A patch of protein surface that mixes oily side chains with charged ones poses an awkward chemical problem. Covering the oily groups frees them from water, but covering a charge is costly unless something replaces the water it loses. The target here, an ImmA/IrrE family metallo-endopeptidase from Weissella muntiaci, offers such a patch, with largely hydrophobic strands bordered by polar loops. Every structure and every verdict on binding below comes from computation, not from experiment.

The target sequence is: MNLSYFQQEMYSQLSTIASRNGIEIIVVDRKDDEPDLAIAGDNIIFLNKNYVTSFSIVFRLAHELAHLLYGDLEDQKAYAFSPLSEKYEERRAHYGASKIIASIMYFDVPMYSRNYINFMGEFGLPSAFEDIVHEAIESV

The starting design, a helical minibinder of 68 residues, is: SKRETLREVQALAEEVKDLPKSPEDREKFDLLRRLLDDADALLKLSDKDARRTFEIMRDFFREIAAAN

The predicted pose of the binder on its target:
């Protein structure tokens, strides 16, 4: 797991957000096709360090966090990292993840200096994410 | 069934509870043990999600057992 300094700092800040919200991150050593998994009611994220995908591990963590932070309170539910799903809960998590990351990345950065192309490139987001990333960057 | 699998994972956790030696493995074991103690919540998961969760935990405990 060789993260750039920027990615390491982002991961650390996401870990702090998780801890402050009672969410435990458990790094697991699973097969390279097993996506990450968040368990709602129990506030646990299983993050598979071997998962092979174009999405940065930082975005994957933020996505599972968004499920737990913005999801329904009563449902005991598990969320697998499912970036191509059209379900409302996945779209909510895409937006929530982008907002969380943007709020960290663009802290004290004026709007005219924010660049959605750099954002998408940094986290390995496909072009289908463009509109949601735009909205997230402008909302923080 | 979910209940049978849960009992198997709980039994395995009990079998290996004193084996983790590193602080990292001890911490992961303790977190998974707390999750297993919340049995009612785990049983409310769908069959698919519960089995994925149980597989992750079981494989961790089996790795602990195999290392000792």

Each variant is made from, and compared with, the best design so far, which we call the baseline. Mutations are always in the binder.

What does L32->Q do? L32, on the binder's second helix, rests against the target's F46. The modelled interaction gets much weaker, and the variant has no reliable pose. A polar amide is probably a poor substitute for leucine beside an aromatic ring.

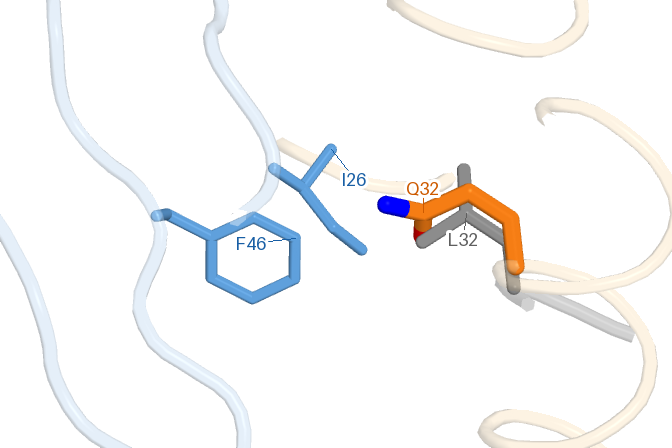
L32->Q is overlaid on the baseline's pose near I26 and F46, with the old side chain gray, the new one orange and target residues blue. These views use one predicted model apiece and draw its polar contacts as dashes; some don't hold up in repeat predictions, and the text doesn't count them.

How does R52->W fare? R52, on the fourth helix, hydrogen-bonds to the backbone of the target's P35 and lies against its L37. The modelled interaction weakens sharply, leaving no trustworthy binding mode. A rigid indole may be unable to follow the path of a slender, flexible arginine.

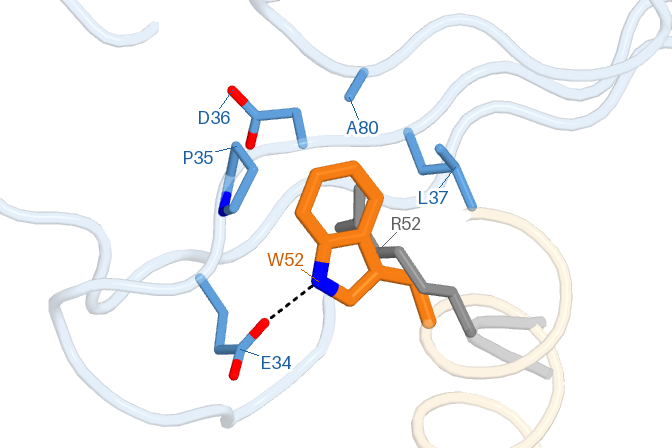
R52->W is shown with the target's E34, P35, D36, L37 and A80.

And R52->M, at the same spot beside the target's P35 and L37? The modelled interaction is weaker, though less drastically than with tryptophan. Methionine keeps the L37 contact but loses the hydrogen bond, which suggests that arginine's polar tip matters as well as its shape.

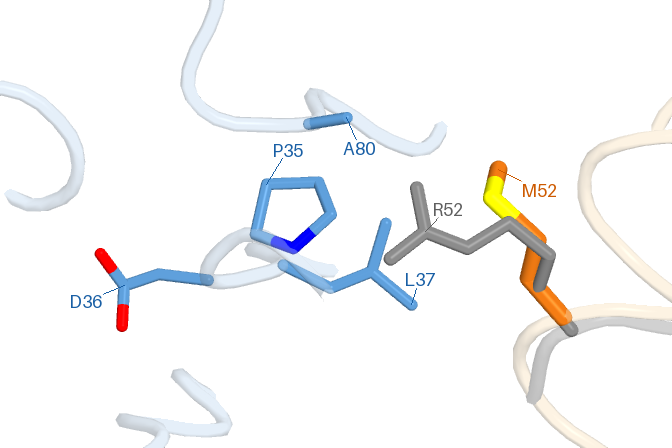
R52->M appears beside the target's P35, D36, L37 and A80.

What about L32->N together with E55->N? L32 meets the target's F46, while E55, on the fourth helix, only grazes its R30. The modelled interaction is far weaker, with no dependable pose. The effects can't be separated, but this fits the earlier result with an amide at position 32.

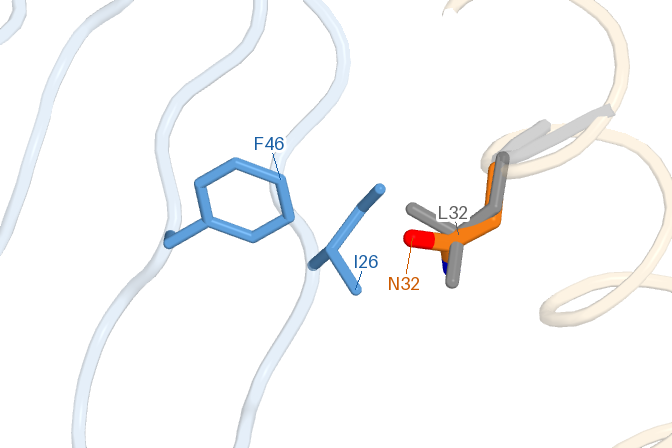
L32->N is overlaid on the baseline's pose near the target's I26 and F46.

What comes of pairing L31->I with L45->Y? L31, on the second helix, touches the target's E24 and I26, and L45, in a loop, touches its Q76 and K77. The modelled interaction gets stronger, and this variant becomes the baseline.

Both positions keep their partners. I31 also reaches the target's I44, while Y45 adds its I39 and A78. Elsewhere, the binder's E55 forms a salt bridge with the target's R30, while its K28 and R52 lose hydrogen bonds to the target backbone. Broader hydrophobic coverage plausibly outweighs those losses, though neither mutation can be credited alone.

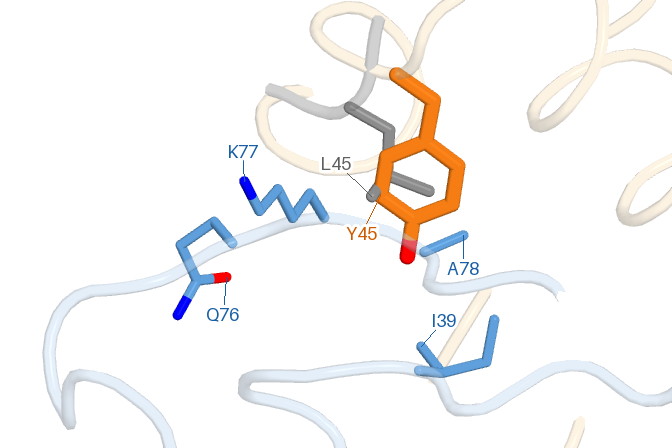
L45->Y is shown with the target's I39, Q76, K77 and A78.

How do R34->K and R52->F play out together? R34, on the second helix, just brushes the target's D42, and R52 lies against its P35 and L37. The modelled interaction becomes much weaker, and no convincing pose emerges. A ring at position 52 may again fit badly, but either mutation could be responsible.

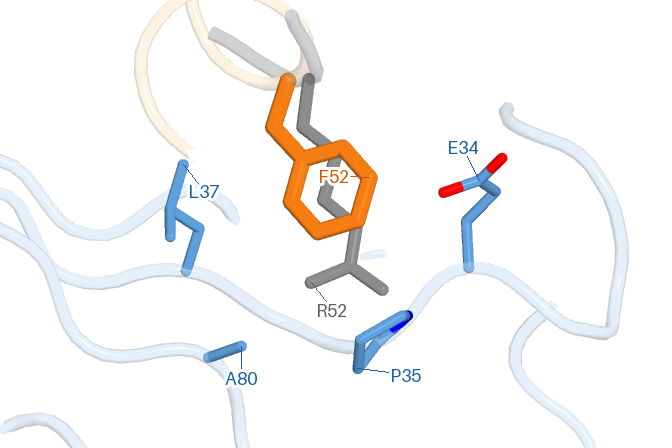
R52->F appears with the target's E34, P35, L37 and A80.

What happens with L35->W plus I56->V? L35, on the second helix, sits against the target's D42, I44 and F46, while I56, on the fourth, meets its R30 and F46. The modelled interaction is far weaker, and the binder docks differently.

W35 now contacts the target's V28, R30, L37 and F46 and hydrogen-bonds to its E34, while V56 lands on I39, D42, I44 and F46. The two positions have roughly traded places, perhaps because enlarging one and shrinking the other spoils the original fit.

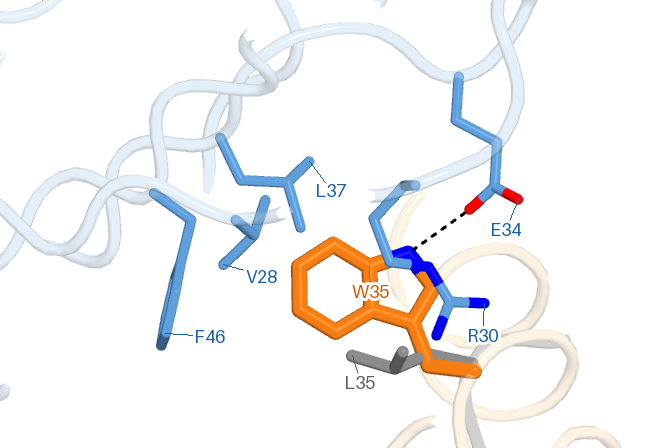
L35->W is shown with the target's V28, R30, E34, L37 and F46, with the old binder overlaid on the new pose.

Where does I31->F with I56->L lead? I31 covers the target's E24, I26 and I44, and I56 covers its R30 and F46. The result is a much weaker modelled interaction without a reliable pose. Both replacements are hydrophobic, so shape is the likelier problem, at one position or both.

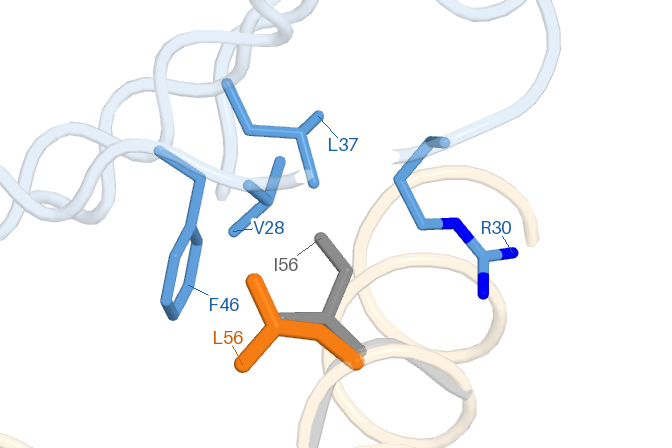
I56->L is overlaid on the baseline's pose near the target's V28, R30, L37 and F46.

What about L35->E combined with A41->G? L35 lies on the target's D42, I44 and F46, and A41, on the third helix, touches its Q76. The modelled interaction gets far weaker, and the binder finds no credible placement. Glutamate would put a negative charge beside both an aspartate and oily side chains, while glycine may loosen the helix. Either could contribute.

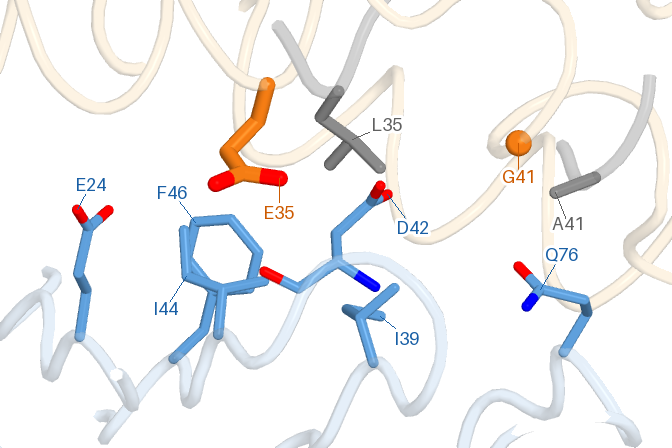
L35->E and A41->G appear with the target's E24, I39, D42, I44, F46 and Q76.

What does R34->K do alone? The arginine makes only glancing contact with the target's D42. The modelled interaction weakens greatly. K34 has no lasting target contact, and the binder's A41 loses touch with the target's Q76, but these small changes hardly explain so large an effect. This mutation could therefore account for the earlier result with R52->F.

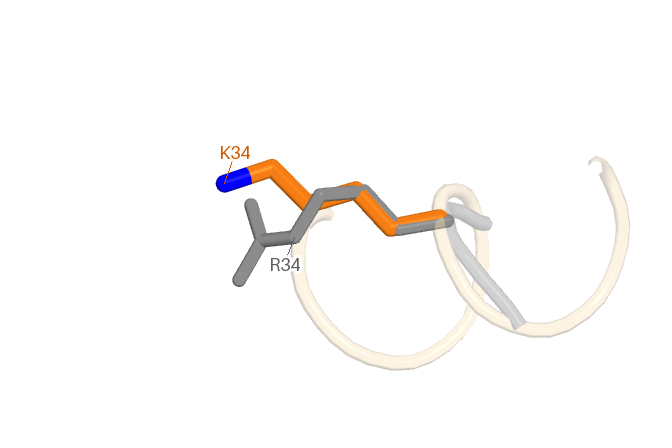
R34->K is shown with no target residue close enough to draw.

How about A41->K? The alanine's only partner is the target's Q76. The modelled interaction strengthens, so this mutation joins L31->I and L45->Y in the baseline.

K41 still lies against Q76 and now hydrogen-bonds to it, adding a hydrogen bond to the backbone of the target's A40 and a salt bridge with its D42. A long side chain with a positive tip seems well suited to this cluster of oxygen atoms. Farther off, the binder's R51 and R52 gain salt bridges with the target's E34, while its Y45 loses contact with the target's I39.

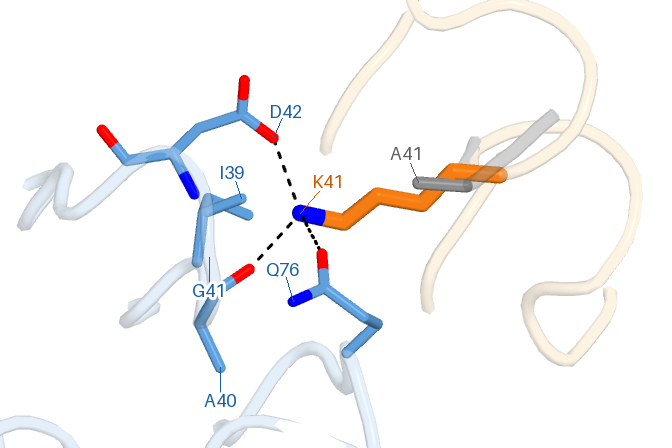
A41->K is shown with the target's I39, A40, G41, D42 and Q76.

What is the effect of I56->V by itself? It removes one carbon from a side chain that rests on the target's R30 and F46. The modelled interaction gets much weaker. V56 keeps both partners and adds V28, but the pose shifts, pulling the binder's I31 off the target's I44 and its L35 off F46. Isoleucine's extra length may help seat the helices correctly.

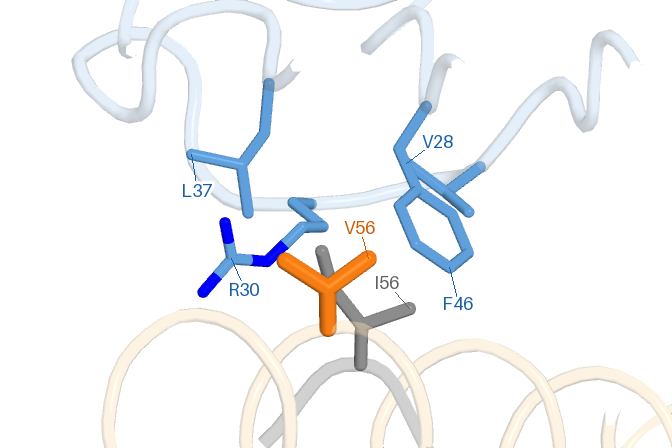
I56->V appears with the target's V28, R30, L37 and F46.

What follows from R51->N? R51, on the fourth helix, forms a salt bridge with the target's E34 but also sits near its positively charged R30. The modelled interaction is weaker. N51 makes no steady contact, and the binder's R52 loses its own bridge to E34. The lost attraction apparently outweighs any relief from repulsion.

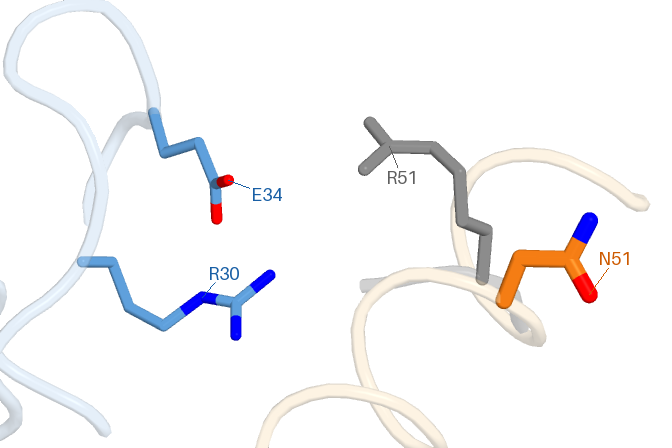
R51->N is shown with the target's R30 and E34.

How does I31->F do on its own? The isoleucine nestles against the target's E24, I26 and I44. The modelled interaction becomes far weaker, with no dependable pose. The ring is probably too bulky here, which could also explain the earlier pairing with I56->L.

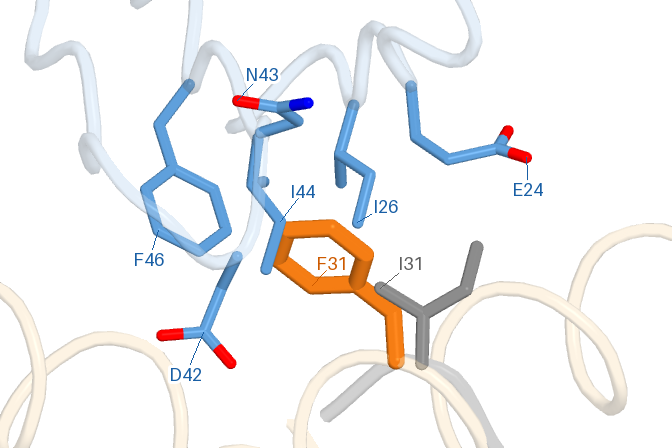
I31->F is overlaid on the baseline's pose near the target's E24, I26, D42, N43, I44 and F46.

What happens with F60->H? F60, on the fourth helix, has no consistent contact with the target. The modelled interaction weakens severely, and no reliable pose remains. Interface contacts don't explain this, though the phenylalanine might support the binder's own fold.

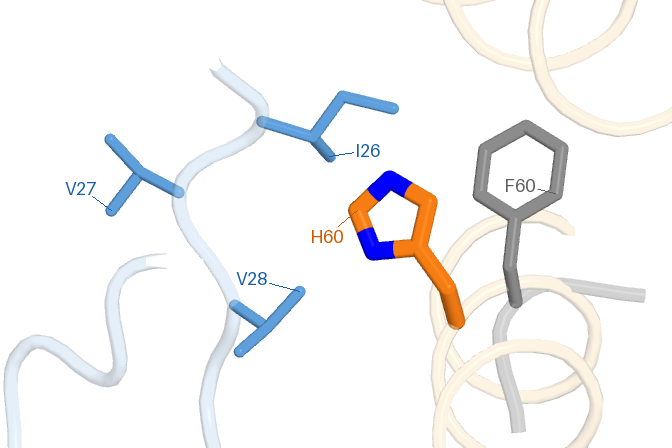
F60->H appears with the target's I26, V27 and V28.

What does L35->F bring? The leucine spans the target's D42, I44 and F46. The modelled interaction is much weaker. F35 keeps D42 and I44 but loses F46, and the binder's I31 slips off I44. The larger ring seems to disturb the packing around it.

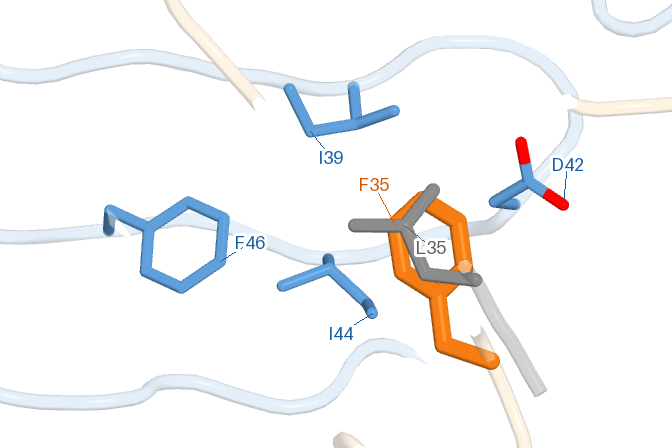
L35->F is shown with the target's I39, D42, I44 and F46.

And T53->F? T53, on the fourth helix, skims the target's L37 and I39. The modelled interaction gets weaker. F53 does settle against I39, but the pose shifts, so the binder's L35 leaves the target's I44 and F46, and its I31 leaves I44. The new contact appears to come at the expense of better ones.

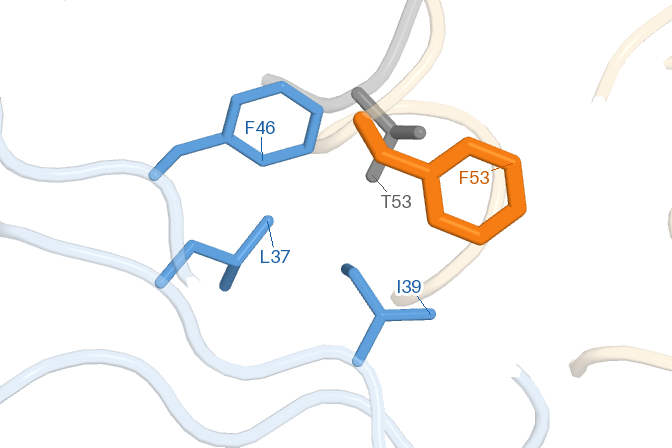
T53->F appears with the target's L37, I39 and F46.

The best design overall carries L31->I, A41->K and L45->Y. Its modelled interaction is much stronger than that of the start, and its interface is predicted with confidence.

Its sequence is: SKRETLREVQALAEEVKDLPKSPEDREKFDILRRLLDDADKLLKYSDKDARRTFEIMRDFFREIAAAN

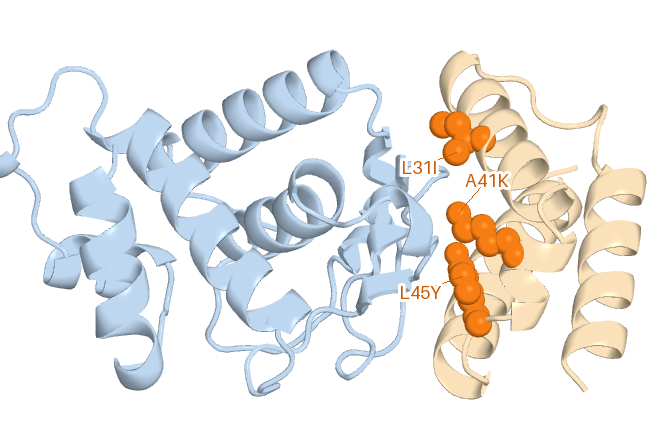
The whole final complex shows the target in pale blue, the binder in pale orange and the side chains that differ from the start as orange spheres.

For this target, the predictions favor a closely fitted aliphatic center, with the binder's I31, L32, L35 and I56 covering the target's I26, I44 and F46. They disfavor amides at 32, aromatic rings at 31 and 35, a shorter side chain at 56 and added bulk at 53. Tyrosine is accommodated at loop position 45, against the target's K77 and A78, although it was only tried alongside L31->I.

Around that center, the predictions favor long, charged side chains. The binder's K41 engages the target's A40 backbone, D42 and Q76, its R51 and R52 face E34, and its E55 pairs with R30. Neutral replacements at 51 and 52 are best avoided. The models also favor keeping the binder's R34 and F60, even though neither makes much direct contact with the target.